Designing a nanobody against an IstB-like protein from Micromonospora

The target was an IstB-like ATP-binding domain-containing protein from Micromonospora, and the sequence used may represent a single domain of it. The binding site brought together helical surfaces, a short stretch of strand and the neighboring loops.

Target sequence: MDIRNNDLGDLAREVMARHGIDPTTVPPRPAFNLADHLTEQAEATLAMLLPPRFRKADADLPQVREWVRRYLANPADCPGLLLLGPVGTGKSHAAFGALRRVVLESARRCRRMTYTVTSHPDFNAAMRPQPDDQHLRALADFQTVDLLVFDDLGAGKSSDWTEDTLYRLIDTRWANQLPTIATTNLDAQTLRDVVDERVVSRLSTSMQIGLKGTDRRRGVDQ

Starting nanobody (VHH) sequence: QVQLVESGGGLVQAGGSLRLSCAASGFTFSSNDMHWYRQAPGKEREWVAAILASDGSTHYADSVKGRFTISRDNAKNTVYLQMNSLKPEDTAVYYCNVYFLSSSGTFREYWGQGTQVTVSA

Here is the predicted structure of the unmutated complex.
Amino acid sequence: MDIRNNDLGDLAREVMARHGIDPTTVPPRPAFNLADHLTEQAEATLAMLLPPRFRKADADLPQVREWVRRYLANPADCPGLLLLGPVGTGKSHAAFGALRRVVLESARRCRRMTYTVTSHPDFNAAMRPQPDDQHLRALADFQTVDLLVFDDLGAGKSSDWTEDTLYRLIDTRWANQLPTIATTNLDAQTLRDVVDERVVSRLSTSMQIGLKGTDRRRGVDQ
Amino acid sequence: QVQLVESGGGLVQAGGSLRLSCAASGFTFSSNDMHWYRQAPGKEREWVAAILASDGSTHYADSVKGRFTISRDNAKNTVYLQMNSLKPEDTAVYYCNVYFLSSSGTFREYWGQGTQVTVSA
């Protein structure tokens, strides 16, 4: 018996024996470890936010791994991450993989971080004015989380109001040195035509990664 | 709006006791783990204690085990930290903390303003 885990394991075995449970068939309950607790909590919270397809997403690409390393070293000195490429090239896998890797590693280091995911259409829907001002609280949340994933940039319908609201989000995060991970199906020129030029200007300081269709042969998501 | 307000800090001699309170509002208190952290001058913020919503269990950093007790009163939306046998190295600003999924789908961490505890030799 390893002396490091004797006391609680012995108590659990004694309780099970009093209730007719064979303690040799039930492993001892491990002692509480904050890092393990926070990591389990982070796994559960990621599972609530991410679609099941991306539950096991990871930072597979070397450039994404480098971005993750920079973020973990110093978030305030880490650029945003902009993933570009056609539909089906693994942009969302890379974006959610980067988020997942950062959140889980932070938890293993006993650091909690704030984060969320949205898409351009979901952001526009969330920003529609509400009688109880829920949209203002949502905007403040998007503006202040440590890490935001903004999927499918350039999708959805625009108005002057939605463009101004997106600019306020991106500019506030940029000014406060809060990295944003963004994905887009659009090339850079088309993005400039569809999204406010001020937003594109702020995102231009990101680490930019172009993804191609041939990367699908790496066996992701099967 | 989420608020966490600590109180009960002060100056105490070594060996003494203090009871900290954190009044919480703006979220479903009984459904969320509550934590205490502390930060001494020039040091990183460190975890002190947790009380878990799932089973009511309490957990402590090694440096405070046996001396500190975390508890909660769900009717009053308040978490407590009873601090006994205080030592000068317990001198810090003490913060309560919660982390949960907000109604906007954002995982948020909230901190109180902190309450100063000073333990004189």

All structures and binding outcomes described here were computed rather than measured. Residues are numbered sequentially along each chain, without an antibody numbering scheme.

In the starting model, target F32, L34 and H37 met the nanobody's framework and its first two binding loops, CDR1 and CDR2. The third loop, CDR3, lay along target R112 to T116 and also reached the helical surfaces around target T45 and D141. Each trial made one substitution in the best design so far, called the incumbent, and was judged against it.

Trial 1 made the substitution N97Y in CDR3, where the asparagine had formed a hydrogen bond to target R112. The variant was predicted to bind far worse and was set aside. It could not be placed reliably on the target, so its new contacts were unknown. Binder H35, Y99 and E109 already surrounded the same arginine, and a large ring may have been hard to fit among them.

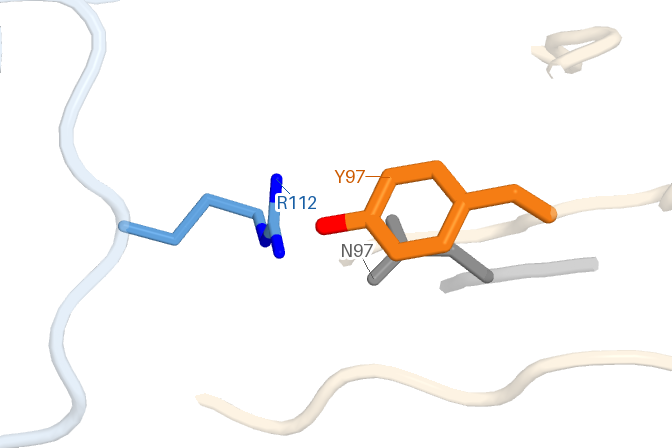
Binder substitution N97Y beside target R112, with the old side chain in gray, the new one in orange and the target in blue. Only one of the repeated predictions is pictured each time, with dashes for its possible hydrogen bonds; the description keeps to bonds found in a majority of the models.

Trial 2 turned to CDR1 with D33A, replacing an aspartate that was hydrogen-bonded to target H37. Predicted affinity fell sharply, and the starting design remained the incumbent. No dependable binding arrangement emerged. The methyl group of alanine cannot form a hydrogen bond, so the loss of that polar link was a likely cause.

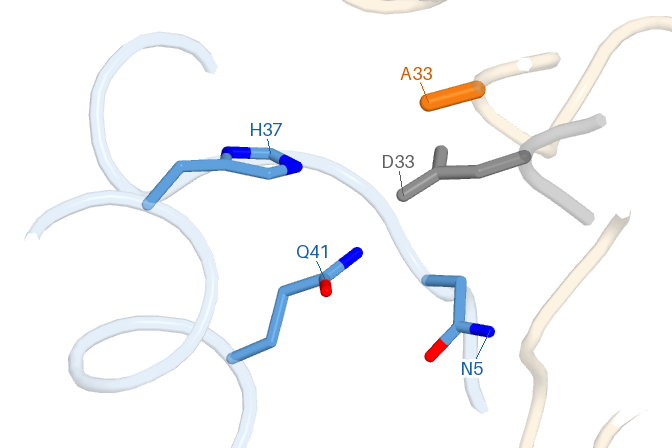
Binder substitution D33A with target N5, H37 and Q41.

In trial 3, H59L changed a CDR2 histidine that rested against target F32. The substitution was predicted to be very damaging and was dropped. The variant's position on the target was uncertain. Although leucine is more hydrophobic, its branched shape may have been a poor replacement for a flat ring against phenylalanine.

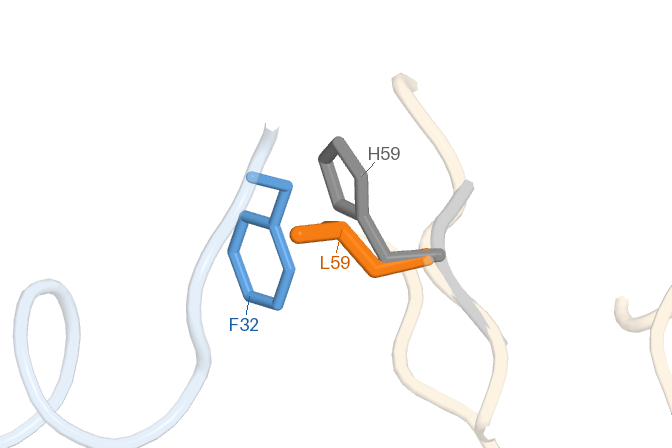
Binder substitution H59L near target F32, with the variant overlaid on the earlier design's pose.

Trial 4 tested T106H in CDR3, where the threonine nestled against target T116, D141 and V145. This design was predicted to bind much worse than the incumbent and was not kept. The model offered no trustworthy contacts for it. Threonine is compact and branches close to the backbone, and the larger histidine may have crowded the space between the target's strand and helix.

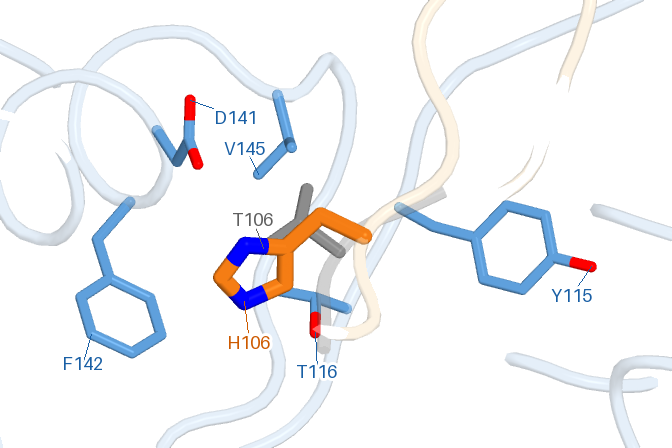
Binder substitution T106H among target T116, D141 and V145.

Trial 5 returned to the asparagine that bonded to target R112, this time with N97D. The substitution was predicted to be harmful, though less so than tyrosine, and N97 stayed. Again the complex was poorly defined. Aspartate has nearly the same shape and a charge complementary to arginine, but it cannot donate a side-chain hydrogen bond and is costly to bury. Together, the results at this position suggested a need for a small, neutral polar group.

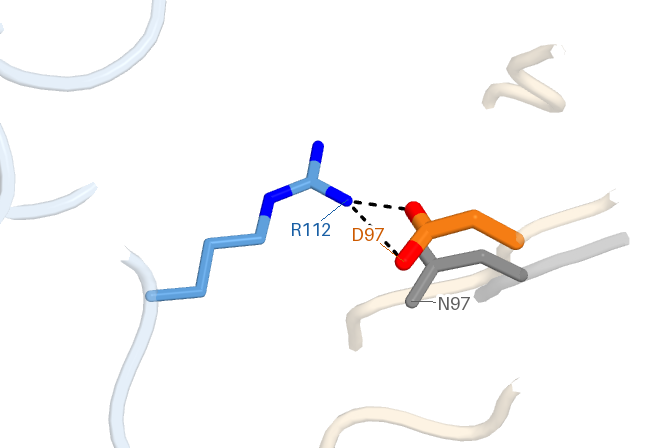
Binder substitution N97D beside target R112.

Trial 6 introduced R108Y in CDR3. The arginine had made a salt bridge with target D141 and a hydrogen bond to target T144. Predicted affinity fell steeply, and the variant was discarded. No reliable picture of the tyrosine's contacts was obtained, but it lacks both the positive charge and the flexibility of arginine, which probably mattered opposite the target's aspartate.

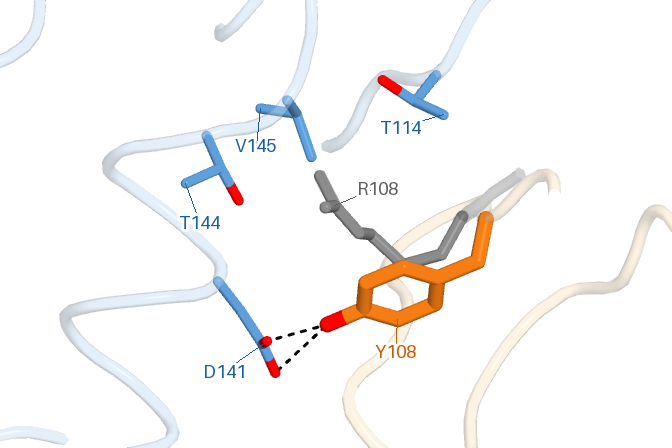
Binder substitution R108Y with target T114, D141, T144 and V145.

Trial 7 examined Y99F in CDR3. The tyrosine lay against target R112 and formed a hydrogen bond to the backbone of target M113. Removing its hydroxyl was predicted to be highly damaging, so the incumbent stood. The variant had no well-defined placement. A plausible reading was that phenylalanine kept the bulk of the ring while losing the bond that anchored it in polar surroundings.

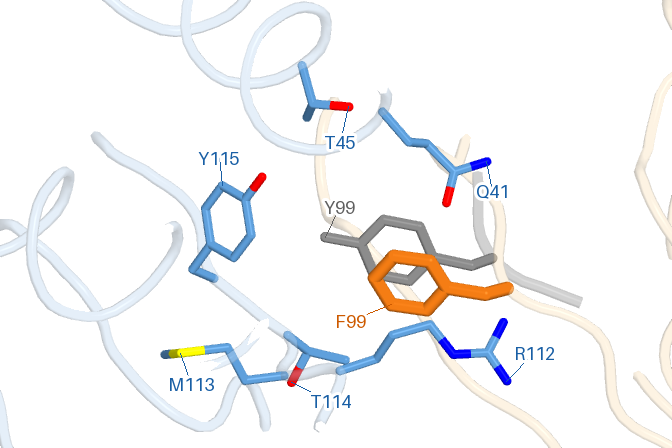
Binder substitution Y99F near target Q41, R112, M113 and Y115.

In trial 8, T106Y replaced the threonine that touched target T116, D141 and V145. The design was predicted to bind far worse and was rejected. Its contacts could not be established. Histidine and tyrosine had now fared alike, which supported the inference that this position had little room for an aromatic ring.

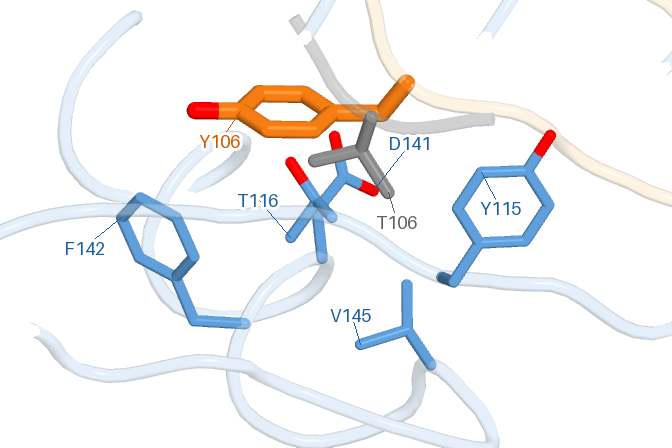
Binder substitution T106Y among target T116, D141, F142 and V145.

Trial 9 made Y99L, again replacing the tyrosine that lay on target R112 and bonded to the target M113 backbone. Predicted affinity rose, and this variant became the incumbent. The leucine still touched R112, and its backbone formed a hydrogen bond to target Q41. Binder Y37, in the framework, now leaned on R112 and hydrogen-bonded to it, while binder L101 met target T45. In exchange, binder S102 lost its hydrogen bond to target D141, and binder S104 and T106 lost contact with target A138 and V145, respectively. The smaller side chain may have let its neighbors settle against the target, something the ring of phenylalanine would not have allowed.

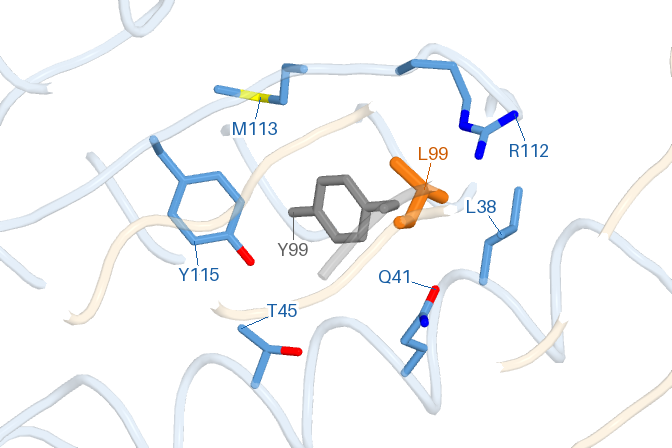
Binder substitution Y99L with target Q41, T45, R112 and M113.

Trial 10 added F107M to the Y99L design. This CDR3 phenylalanine sat against target T45 and Y115, and its backbone was hydrogen-bonded to that of Y115. The substitution was predicted to be advantageous and was carried forward. Methionine preserved those contacts while the nanobody shifted on the target. Binder D33 gained a hydrogen bond to target Q41, binder L99 lost its own bond to Q41, and binder Y37 no longer pressed against target R112, although their hydrogen bond remained. A flexible hydrophobic chain may have allowed a more comfortable overall fit than a rigid ring.

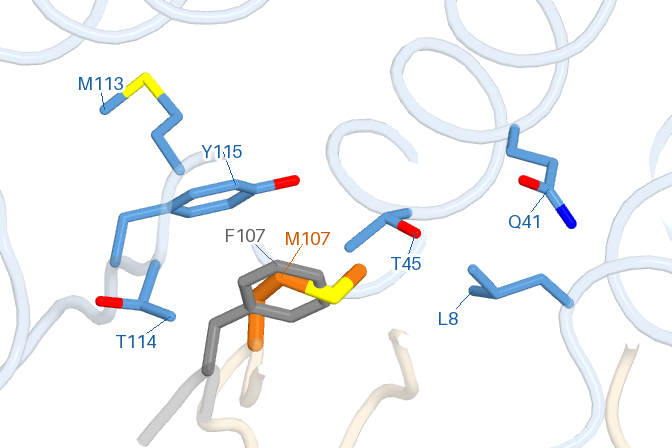
Binder substitution F107M near target Q41, T45 and Y115.

Trial 11 applied E109D to the incumbent carrying Y99L and F107M. The CDR3 glutamate lay alongside target R112 and formed a salt bridge with it. The new design was predicted to bind better and took over as incumbent. Aspartate kept both interactions, the nanobody shifted again, and the bond from binder D33 to target Q41 disappeared. These contacts did not explain the gain, although a shorter side chain generally gives up less freedom of movement on binding.

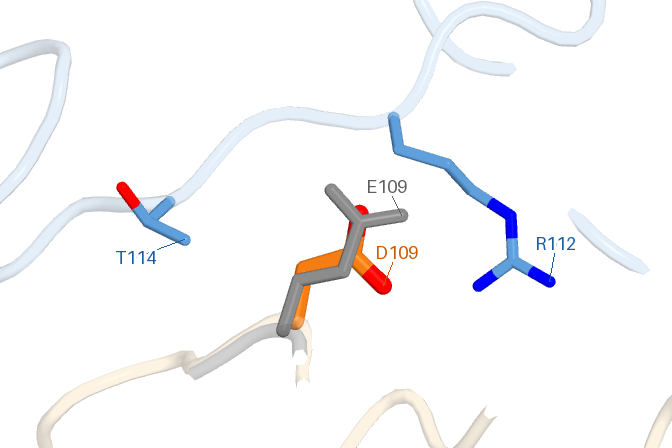
Binder substitution E109D with target R112 and T114.

In trial 12, L99N replaced the leucine introduced earlier, which still rested on target R112. The substitution was predicted to be helpful, and it joined F107M and E109D in the incumbent. The asparagine only grazed target Q41 and R112. Binder D33 regained its hydrogen bond to Q41, while binder M107 lost contact with target T45 and binder D109 lost its salt bridge with R112. The contacts alone did not account for the improvement. One interpretation consistent with every residue tried here was that this polar corner favored less bulk, and accepted a ring only when a hydroxyl anchored it.

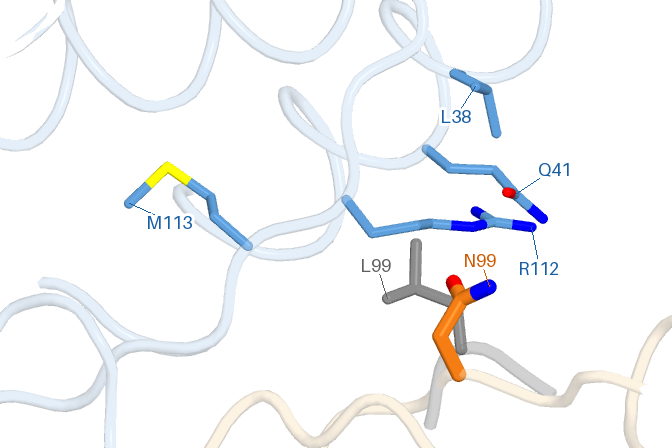
Binder substitution L99N near target L38, Q41, R112 and M113.

Trial 13 tested T106P, at a threonine that now touched target T116 and D141. Predicted affinity fell a long way, and threonine was retained. The model gave no convincing arrangement for the complex. Proline is compact but restricts the backbone, and it may have disturbed the flanking backbone hydrogen bonds from binder G105 to target T116 and from binder M107 to target Y115.

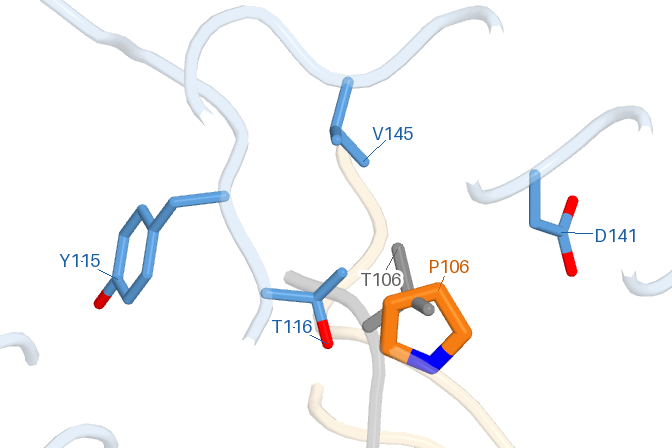
Binder substitution T106P with target Y115, T116, D141 and V145.

Trial 14 made L52T in CDR2, where the leucine lay against target H37. The substitution was predicted to be very harmful and was not adopted. Threonine made no consistent contact with the target, probably because its shorter, more polar side chain could not cover the histidine ring as leucine had.

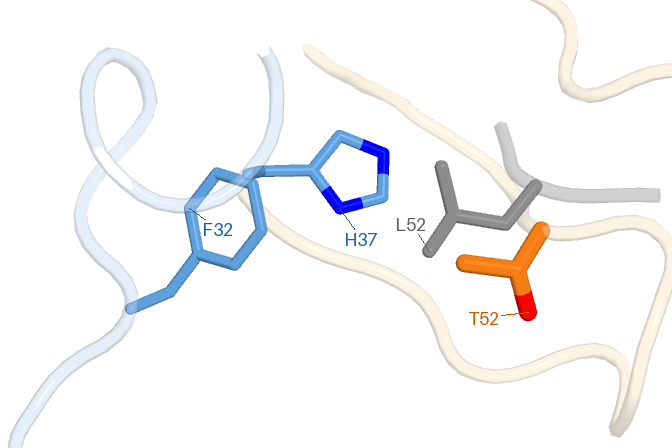
Binder substitution L52T beside target F32 and H37.

The best design overall was therefore the incumbent from trial 12. It differed from the starting nanobody by Y99N, F107M and E109D, all in CDR3, and was predicted to bind far better, with a confidently modelled interface.

Final nanobody sequence: QVQLVESGGGLVQAGGSLRLSCAASGFTFSSNDMHWYRQAPGKEREWVAAILASDGSTHYADSVKGRFTISRDNAKNTVYLQMNSLKPEDTAVYYCNVNFLSSSGTMRDYWGQGTQVTVSA

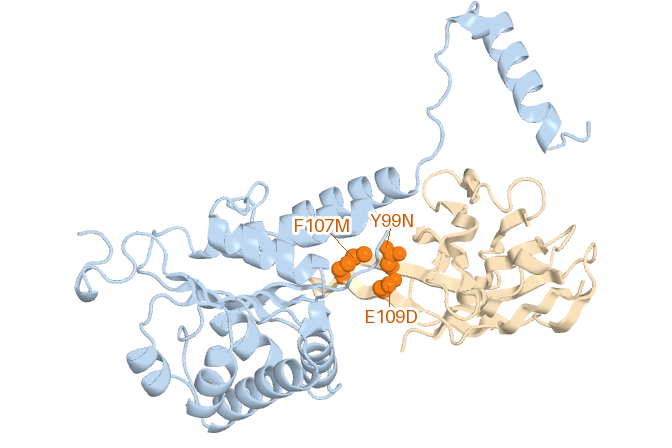
The whole final complex, with the target in pale blue, the binder in pale orange and the side chains that differ from the start as orange spheres.

Taken together, the predictions favored a binder that surrounded target R112 with polar partners: hydrogen bonds from binder H35, Y37 and a neutral N97, with a short acidic D109 alongside. At the patch formed by target F32, L34 and H37, they favored keeping the ring of binder H59, the hydrophobic reach of L52 and the hydrogen-bonding carboxylate of D33. Binder W47 also covered this patch, and binder L101 lay on target T45 and M48, although neither was varied.

Along the target's strand, the favored CDR3 made backbone hydrogen bonds through G105 and a flexible, hydrophobic M107, with a compact T106 between them. It set a positive R108 against target D141 and kept a small polar residue at binder position 99. The predictions argued against aromatic rings or proline at binder position 106, tyrosine or a negative charge at 97, phenylalanine at 99, and giving up the side-chain chemistry of binder D33, L52, H59 or R108.